# Designing a minibinder against a GAF domain-containing protein

The target is a GAF domain-containing protein.

Target sequence: MTDKLTNLSNAASLLWHALHSLAAPSNAVNWAGFYVLDPLAPGQLILGPFQGKVACQTIRFGRGVCGAAAATAETQLVRDVDAFPGHIACDGDSKSEIVVPIVAQGGKVVAIIDIDCAVLDGFDEVDQQWLEKLAALLAEGCDW

Starting binder sequence: SPEEARKARIRGQIKGFLDGIDALIAEMRRILNNPNMTPQDKLKAGQQLLIAVLIKAAMAAKLQKEIGEDQNETIRKAEEAENILEQIKELVRQ

Predicted starting complex, target first:
Amino acid sequence: MTDKLTNLSNAASLLWHALHSLAAPSNAVNWAGFYVLDPLAPGQLILGPFQGKVACQTIRFGRGVCGAAAATAETQLVRDVDAFPGHIACDGDSKSEIVVPIVAQGGKVVAIIDIDCAVLDGFDEVDQQWLEKLAALLAEGCDW
Amino acid sequence: SPEEARKARIRGQIKGFLDGIDALIAEMRRILNNPNMTPQDKLKAGQQLLIAVLIKAAMAAKLQKEIGEDQNETIRKAEEAENILEQIKELVRQ
Repeated sequence: MTDKLTNLSNAASLLWHALHSLAAPSNAVNWAGFYVLDPLAPGQLILGPFQGKVACQTIRFGRGVCGAAAATAETQLVRDVDAFPGHIACDGDSKSEIVVPIVAQGGKVVAIIDIDCAVLDGFDEVDQQWLEKLAALLAEGCDW
Repeated sequence: SPEEARKARIRGQIKGFLDGIDALIAEMRRILNNPNMTPQDKLKAGQQLLIAVLIKAAMAAKLQKEIGEDQNETIRKAEEAENILEQIKELVRQ
């Protein structure tokens, strides 16, 4: 096990710079980072390491795209956030989003990867496949 | 051709990131190969190496979709790094 703060901070920075080195739509990513289980509040995530503008500090399980990923333990690949039922906008510039749960041993969601894009269809199945591999690596490697 | 010009522009745009991430990967490999580093230091470097290689592989997959280049070597290196990390985890447990 290695330190999750360091791993998540480096992963957020690498994701941000990788996406911004690519052409559209990836260079329109406006937030990339993590929410982690809030140690003080069950059923809630709290803001972890990230790149981008100031974001929501907390996410309740089941609420919004991030909360849906946490509650279902399934990736949420959202072409258009305005069409997502119950979408909660932390940043009004976001148009599309992918949220990938980090699921520890035993099936517990300990964190989420959240990436927002300022244009529609910012993410596809290729993004989902590799972000799910990253989530699995972080689930095993971090000191949750 | 217009298609080859588009591909060349994409490759040029990502060069700075590739140089940076490859330098990070090389530094982590130097730590893994340094006999004076503790097993825990090597575990930290191995974890960072695998994160970097996976993100590079994710970029390669996106580029393969965008410009049709074969990225199998980058993907294979991600699998190799995962195996190396498992070996380091076992050594730390001993």

All structures here are computed, and each effect comes from comparing predicted interfaces, not from measurement.

## 1. Variant K65Y

With K65Y, predicted binding weakens relative to the starting design. Lys65, on the binder's second helix, forms a salt bridge with Asp124 in a target loop. Tyrosine has no positive charge to offer and only grazes Asp124 and Val126, so it may be bringing bulk to a site that cannot use it. The starting design remains the incumbent, the best design so far.

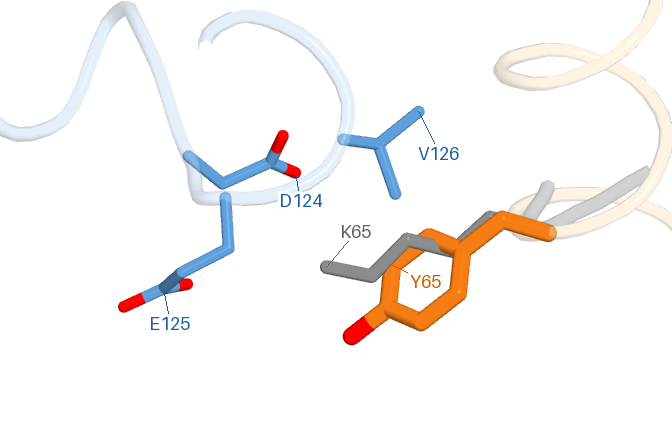
K65Y beside target Asp124, Glu125 and Val126, with the old side chain in gray, the new one in orange and target residues in blue. Dashes in these pictures mark polar contacts in a single prediction; a bond that most other predictions lack is treated as absent in the text.

## 2. Variant L50M

Within the binder, the L50M change increases its predicted affinity for the target. Both leucine and methionine at this helix 2 position rest against target Leu137. Elsewhere, binder Lys62 gains contact with target Leu19, while binder Ile51 loses contact with Leu137. Methionine is hydrophobic but unbranched and flexible, which may let the surfaces settle together more comfortably. This variant becomes the incumbent.

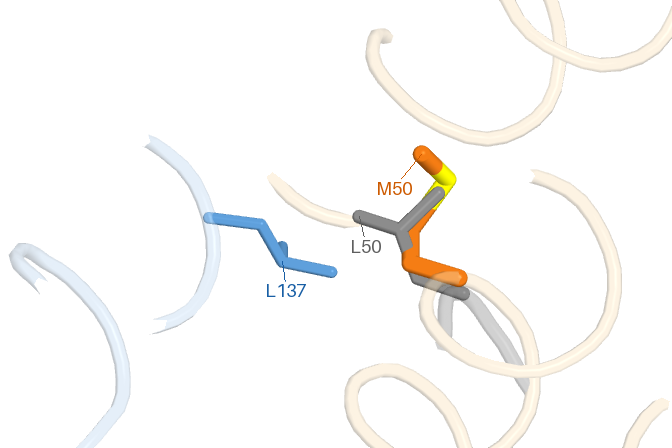
L50M next to target Leu137.

## 3. Variant I51L

I51L leaves the binder's predicted hold on the target far looser than the incumbent's. Ile51, on helix 2, nestles against target Asn7, Ala11 and Leu138. With leucine, the complex cannot be modelled reliably, so there are no new contacts to interpret. The side chains are isomers that branch at different carbons, which suggests that this site demands a particular shape as well as hydrophobicity. Ile51 stays.

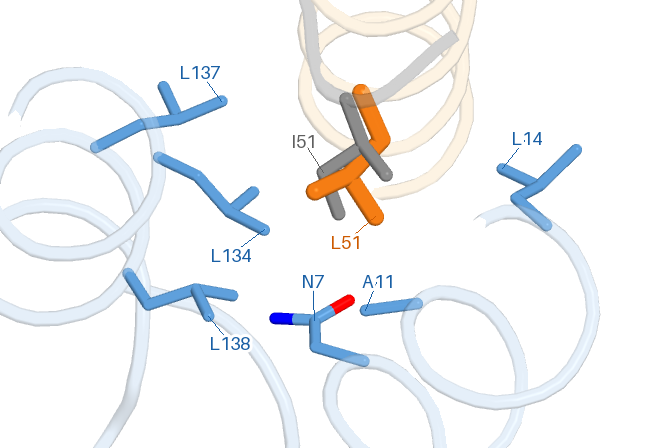
I51L among target Asn7, Ala11, Leu14, Leu134, Leu137 and Leu138.

## 4. Variant M50F

Following M50F, the binder is expected to bind much less tightly. The incumbent's Met50 lies against target Leu137, but the phenylalanine variant has no trustworthy bound arrangement. A rigid ring probably cannot adapt to the space as an aliphatic chain can, and the mutation is dropped.

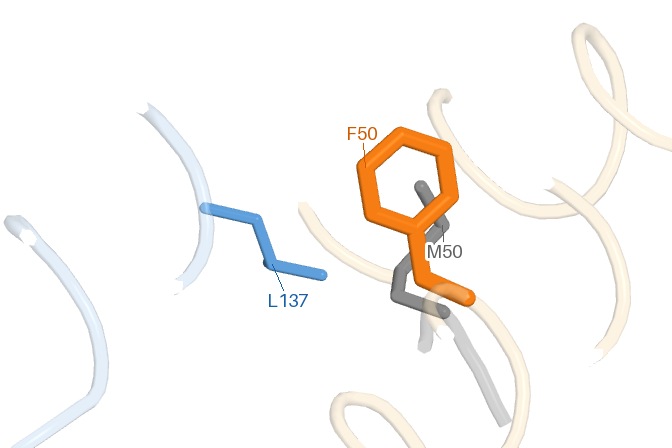
M50F beside target Leu137.

## 5. Variant M50W

Basically, M50W pushes predicted binding sharply downward. A still larger ring replaces the methionine touching target Leu137, and again the binder's placement is uncertain. Together, the phenylalanine and tryptophan results suggest limited room for aromatic groups here. Met50 is retained.

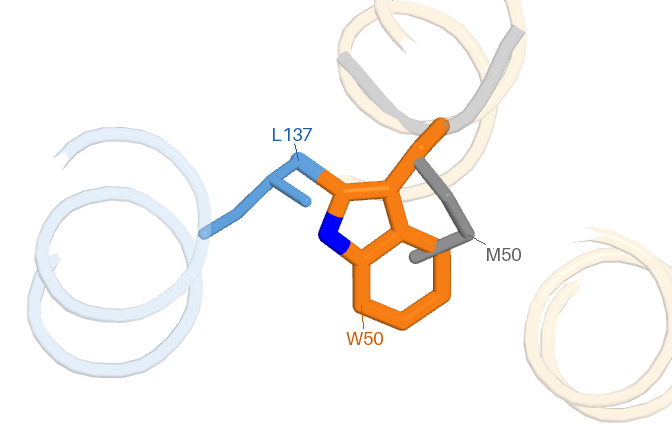
M50W with target Leu137 alongside.

## 6. Variant Q13K

With Q13K, predicted binding holds about steady. Gln13, on binder helix 1, only brushes target Ser21. Lysine makes fuller contact with that serine but forms no salt bridge, and binder Gln47 loses its contact with target Leu137. An added contact need not mean a better interface, and the incumbent stands.

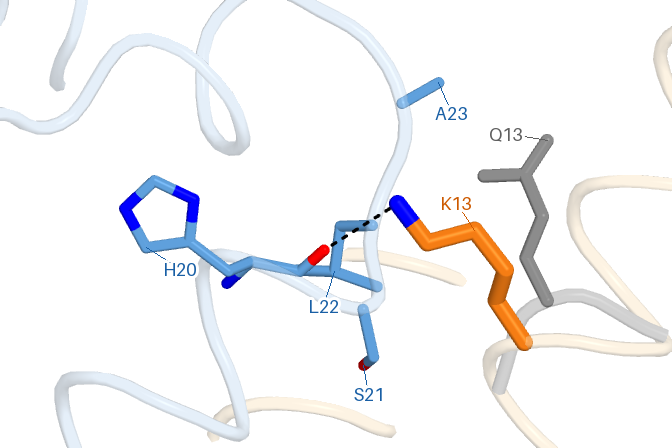
Q13K near target His20, Ser21, Leu22 and Ala23.

## 7. Variant L54W

Within the binder, the L54W change greatly decreases its predicted affinity for the target. Leu54, on helix 2, meets Trp130, Lys133, Leu134 and Leu137 along one face of a target helix. Tryptophan yields no dependable model of the complex. Its broad, fused rings may be too wide for this largely hydrophobic patch, and the mutation is not kept.

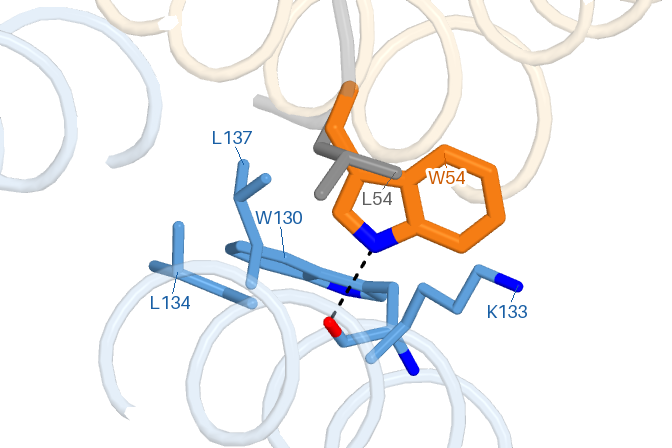
L54W facing target Trp130, Lys133, Leu134 and Leu137.

## 8. Variant A78Q

A78Q leaves the modelled grip on the target far looser than the incumbent's. At this helix 3 position, neither side chain touches the target consistently. Elsewhere, binder Gln40 loses a hydrogen bond to the backbone of target Met1, and binder Lys62 loses packing against target Asp127. Binder Glu86 also no longer sits near target Glu140, which should, if anything, relieve repulsion.

These contacts do not clearly explain so large a drop. The longer side chain may disturb how the binder's own helices fit together. Ala78 stays.

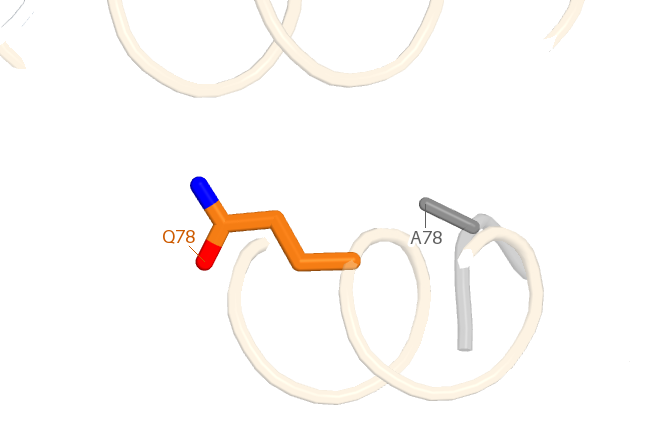
A78Q with the old binder laid onto the new pose and no target residue close enough to draw.

## 9. Variant L54Y

Following L54Y, the binder is predicted to bind much more tightly. Tyrosine keeps the leucine's target partners: Trp130, Lys133, Leu134 and Leu137. Around it, binder Ile51 and Ile55 both gain contact with Leu134, and binder Glu82 forms a salt bridge with Lys133.

A single flat ring plausibly fills the patch better than leucine without needing the width of tryptophan. One aromatic residue is therefore a poor guide to how another will fare. This variant becomes the incumbent.

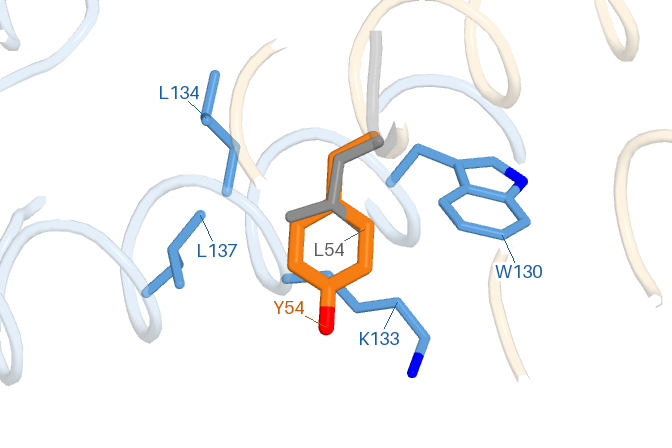
L54Y facing target Trp130, Lys133, Leu134 and Leu137.

## 10. Variant K44R

Basically, K44R pushes predicted binding nowhere. Lysine and arginine at this helix 2 position both lean on target Thr2. Each is long and positively charged, and arginine's guanidinium group finds no additional partner, so the two appear interchangeable. The incumbent keeps Lys44.

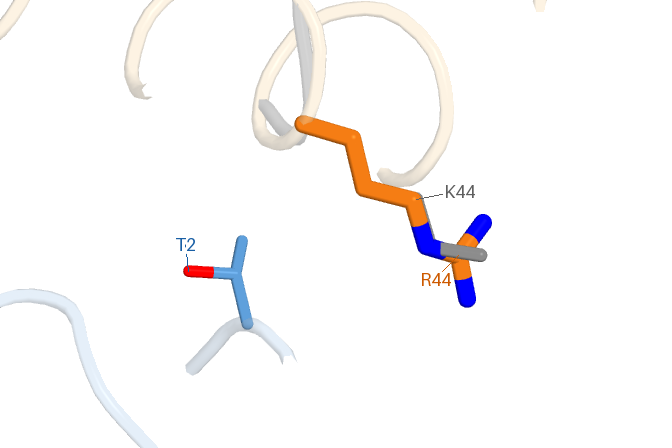
K44R beside target Thr2.

## 11. Variant A58L

With A58L, predicted binding improves. Ala58, on helix 2, reaches only target Trp130. Leucine keeps that contact and extends to Val126, Asp127 and Leu131, although binder Ile14 loses touch with target Leu22. The likely explanation is that alanine leaves a mostly nonpolar hollow unfilled, and leucine buries more of its surface. Leu58 is carried forward in the new incumbent.

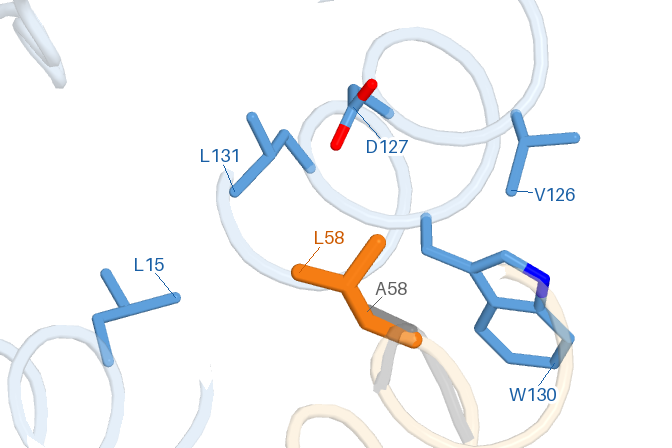
A58L among target Leu15, Val126, Asp127, Trp130 and Leu131.

## 12. Variant K65N

Within the binder, the K65N change does not appreciably alter its predicted affinity for the target. Asparagine gives up the salt bridge to target Asp124 and only skims that residue and Val126, while binder Glu66 picks up contact with target Ala23.

Tyrosine also removed this bridge and fared worse, so lost charge alone is an incomplete explanation for that result. Side-chain size may matter, or the intervening mutations may have made the bridge dispensable. Lys65 stays.

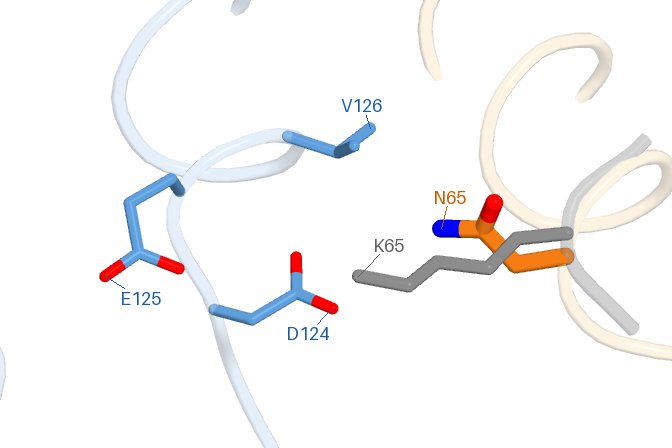
K65N near target Asp124, Glu125 and Val126.

## 13. Variant K56D

K56D leaves the binder's predicted hold on the target far tighter than the incumbent's. Neither lysine nor aspartate at this helix 2 position makes lasting contact with the target, but the interface shifts. Binder Gln47 gains contact with target Thr2 and a hydrogen bond to Asn7. On helix 1, Phe17 trades target His17 for Leu22, while Ile10 and Ile14 lose target Ala23 and Ser21, respectively.

The contacts alone do not account for the size of the gain. Reversing the charge may act indirectly, by changing how the binder's helices sit together. This variant becomes the incumbent.

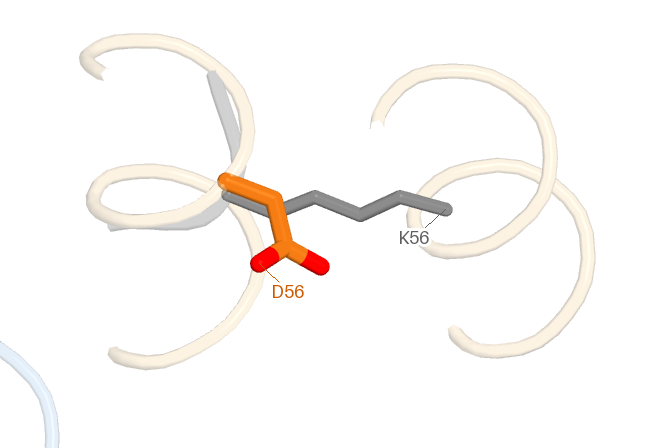
K56D, with no target residue near enough to be drawn.

## 14. Variant Q47E

Following Q47E, the binder is expected to bind about as tightly as the incumbent. Gln47, on helix 2, touches target Thr2, Leu137 and Gly141, and hydrogen-bonds to Asn7 and the backbone of Leu137. Glutamate, whose charged side chain cannot donate hydrogen bonds, retains only the Gly141 contact. Binder Gln40 also loses its bond to the backbone of target Met1. These polar contacts seem to contribute little overall, but with no gain, Gln47 stays.

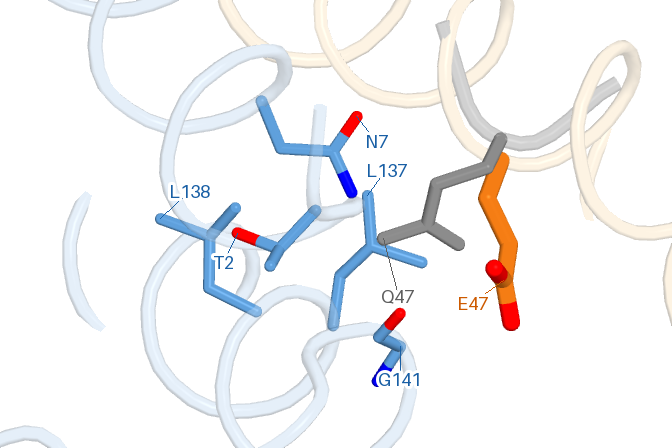
Q47E among target Thr2, Asn7, Leu137, Leu138 and Gly141.

## 15. Variant Q13L

Basically, Q13L moves predicted binding neither up nor down. The helix 1 glutamine makes only glancing contact with target Ser21 and Leu22, and leucine makes none that persists. Since neither lysine nor leucine shifts the outcome, this position probably lies at the fringe of the interface. The incumbent is unchanged.

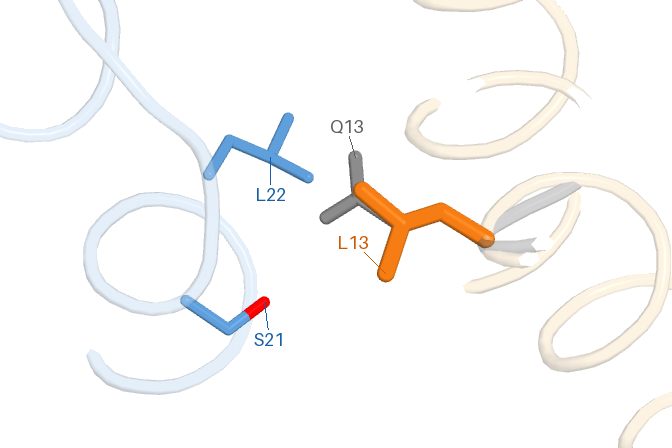
Q13L near target Ser21 and Leu22.

## 16. Variant Q47A

With Q47A, predicted binding stays about level. Alanine loses the glutamine's hydrogen bonds and packing, keeping only a faint touch on target Leu137. Binder Gln48 also loses its bonds to target Asn7 and Asn10, as does binder Gln40 to the Met1 backbone.

Exposed polar groups can bond to water instead, which is one reason such interface hydrogen bonds often yield little net benefit. That would fit both substitutions at position 47. The mutation is not adopted.

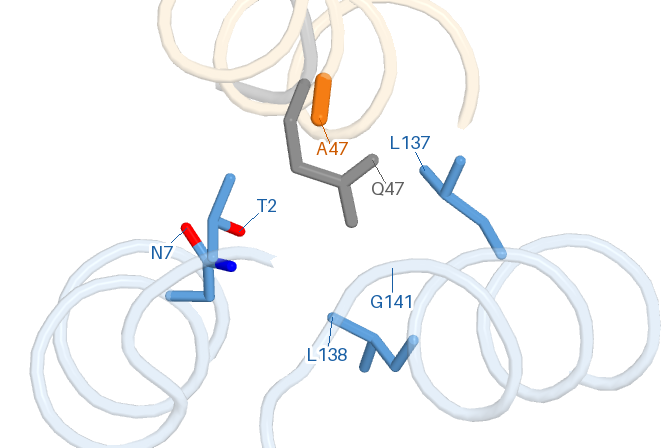
Q47A among target Thr2, Asn7, Leu137, Leu138 and Gly141.

## 17. Variant I75M

Within the binder, the I75M change leaves its predicted affinity essentially unaltered. Ile75, on helix 3, lies against target Trp130, and methionine reaches Lys133 as well. Meanwhile, binder Gln47 loses contact with target Thr2, and both Gln47 and Gln48 lose hydrogen bonds to target Asn7. Either hydrophobic side chain seems adequate beside the tryptophan, and Ile75 remains.

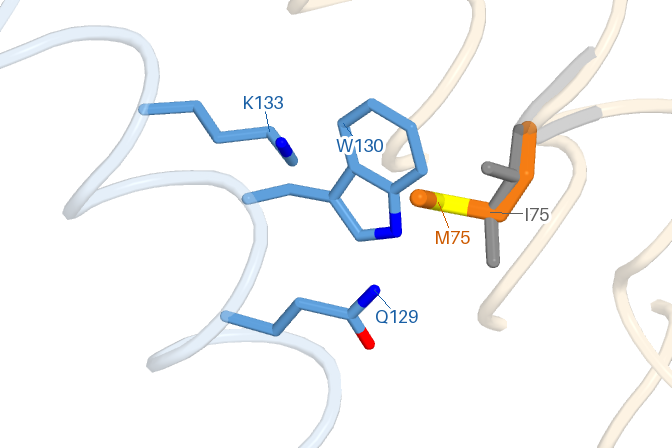
I75M beside target Gln129, Trp130 and Lys133.

## 18. Variant N34D

N34D leaves the computed hold on the target much as it was. Position 34 is in a binder loop, where neither asparagine nor aspartate has a stable target contact. Adding negative charge is evidently not enough by itself, which suggests that the benefit of K56D depends on its location or on removing the lysine. The incumbent stands.

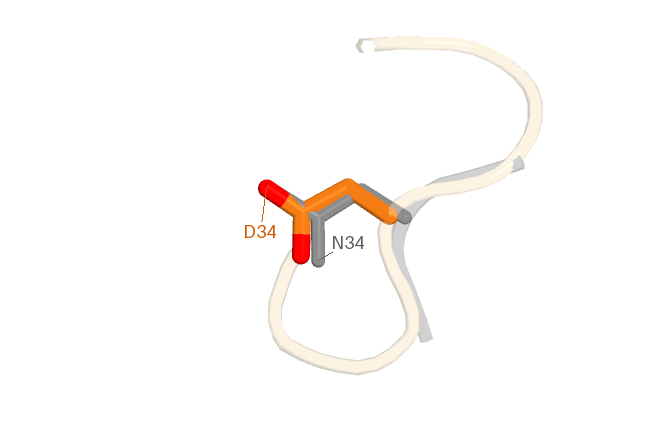
N34D, with no target residue within drawing range.

## 19. Variant Q48K

Following Q48K, the binder is predicted to bind about as tightly as the incumbent. Gln48, on helix 2, hydrogen-bonds to target Asn7 and Asn10, whereas lysine merely brushes Asn10. Neighboring Gln47 loses its Thr2 contact and its bonds to Asn7 and the Leu137 backbone, while binder Ile55 gains contact with target Ala11. Again the polar network appears expendable, though removing it gains nothing. Gln48 stays.

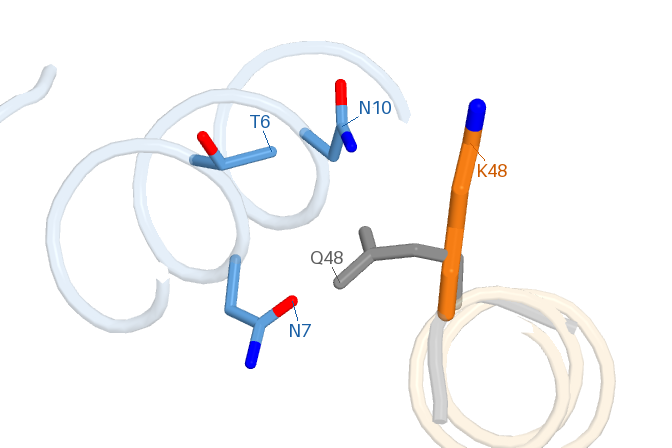
Q48K near target Thr6, Asn7 and Asn10.

## The final design and what the target favors

The best design overall is variant 13, which carries L50M, L54Y, K56D and A58L. Its interface is modelled with confidence, and it is predicted to bind far better than the starting design.

Final binder sequence: SPEEARKARIRGQIKGFLDGIDALIAEMRRILNNPNMTPQDKLKAGQQLMIAVYIDALMAAKLQKEIGEDQNETIRKAEEAENILEQIKELVRQ

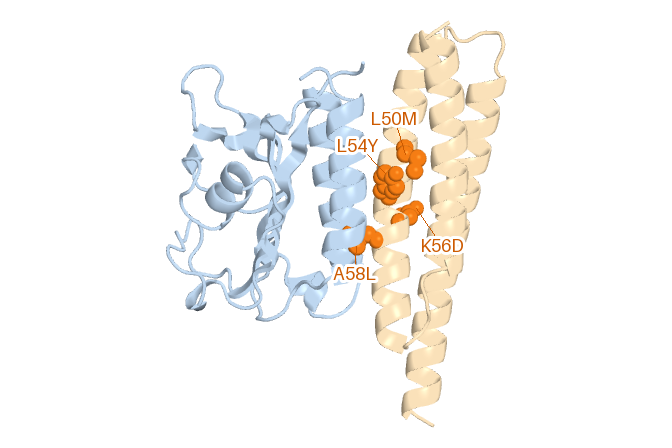
The final complex, with the target in pale blue, the binder in pale orange and side chains that differ from the start as orange spheres.

The predictions favor a closely fitted hydrophobic face on binder helix 2. They prefer flexible methionine at position 50 against target Leu137, and isoleucine at 51 among Asn7, Ala11, Leu134 and Leu138. Tyrosine suits position 54, against target Trp130, Lys133, Leu134 and Leu137, and leucine at 58 extends the contact toward Val126 and Leu131. Binder Ile55 and Met59 continue this face over target Leu14, Leu15, Ala18, Leu19 and Leu22, though neither was varied.

Supporting positions matter too. The predictions favor aspartate over lysine at binder position 56, despite its lack of direct contact, and alanine over glutamine at 78, which lies against target Trp130 in the final model. Positions 13, 34, 44, 47, 48 and 75 tolerate the substitutions tried, and position 65 accepts lysine or asparagine.

The changes to avoid, by these predictions, are phenylalanine or tryptophan at 50, leucine at 51, tryptophan at 54, tyrosine at 65 and glutamine at 78. This target appears to reward an exact nonpolar fit at the center more than hydrogen bonds around the edge.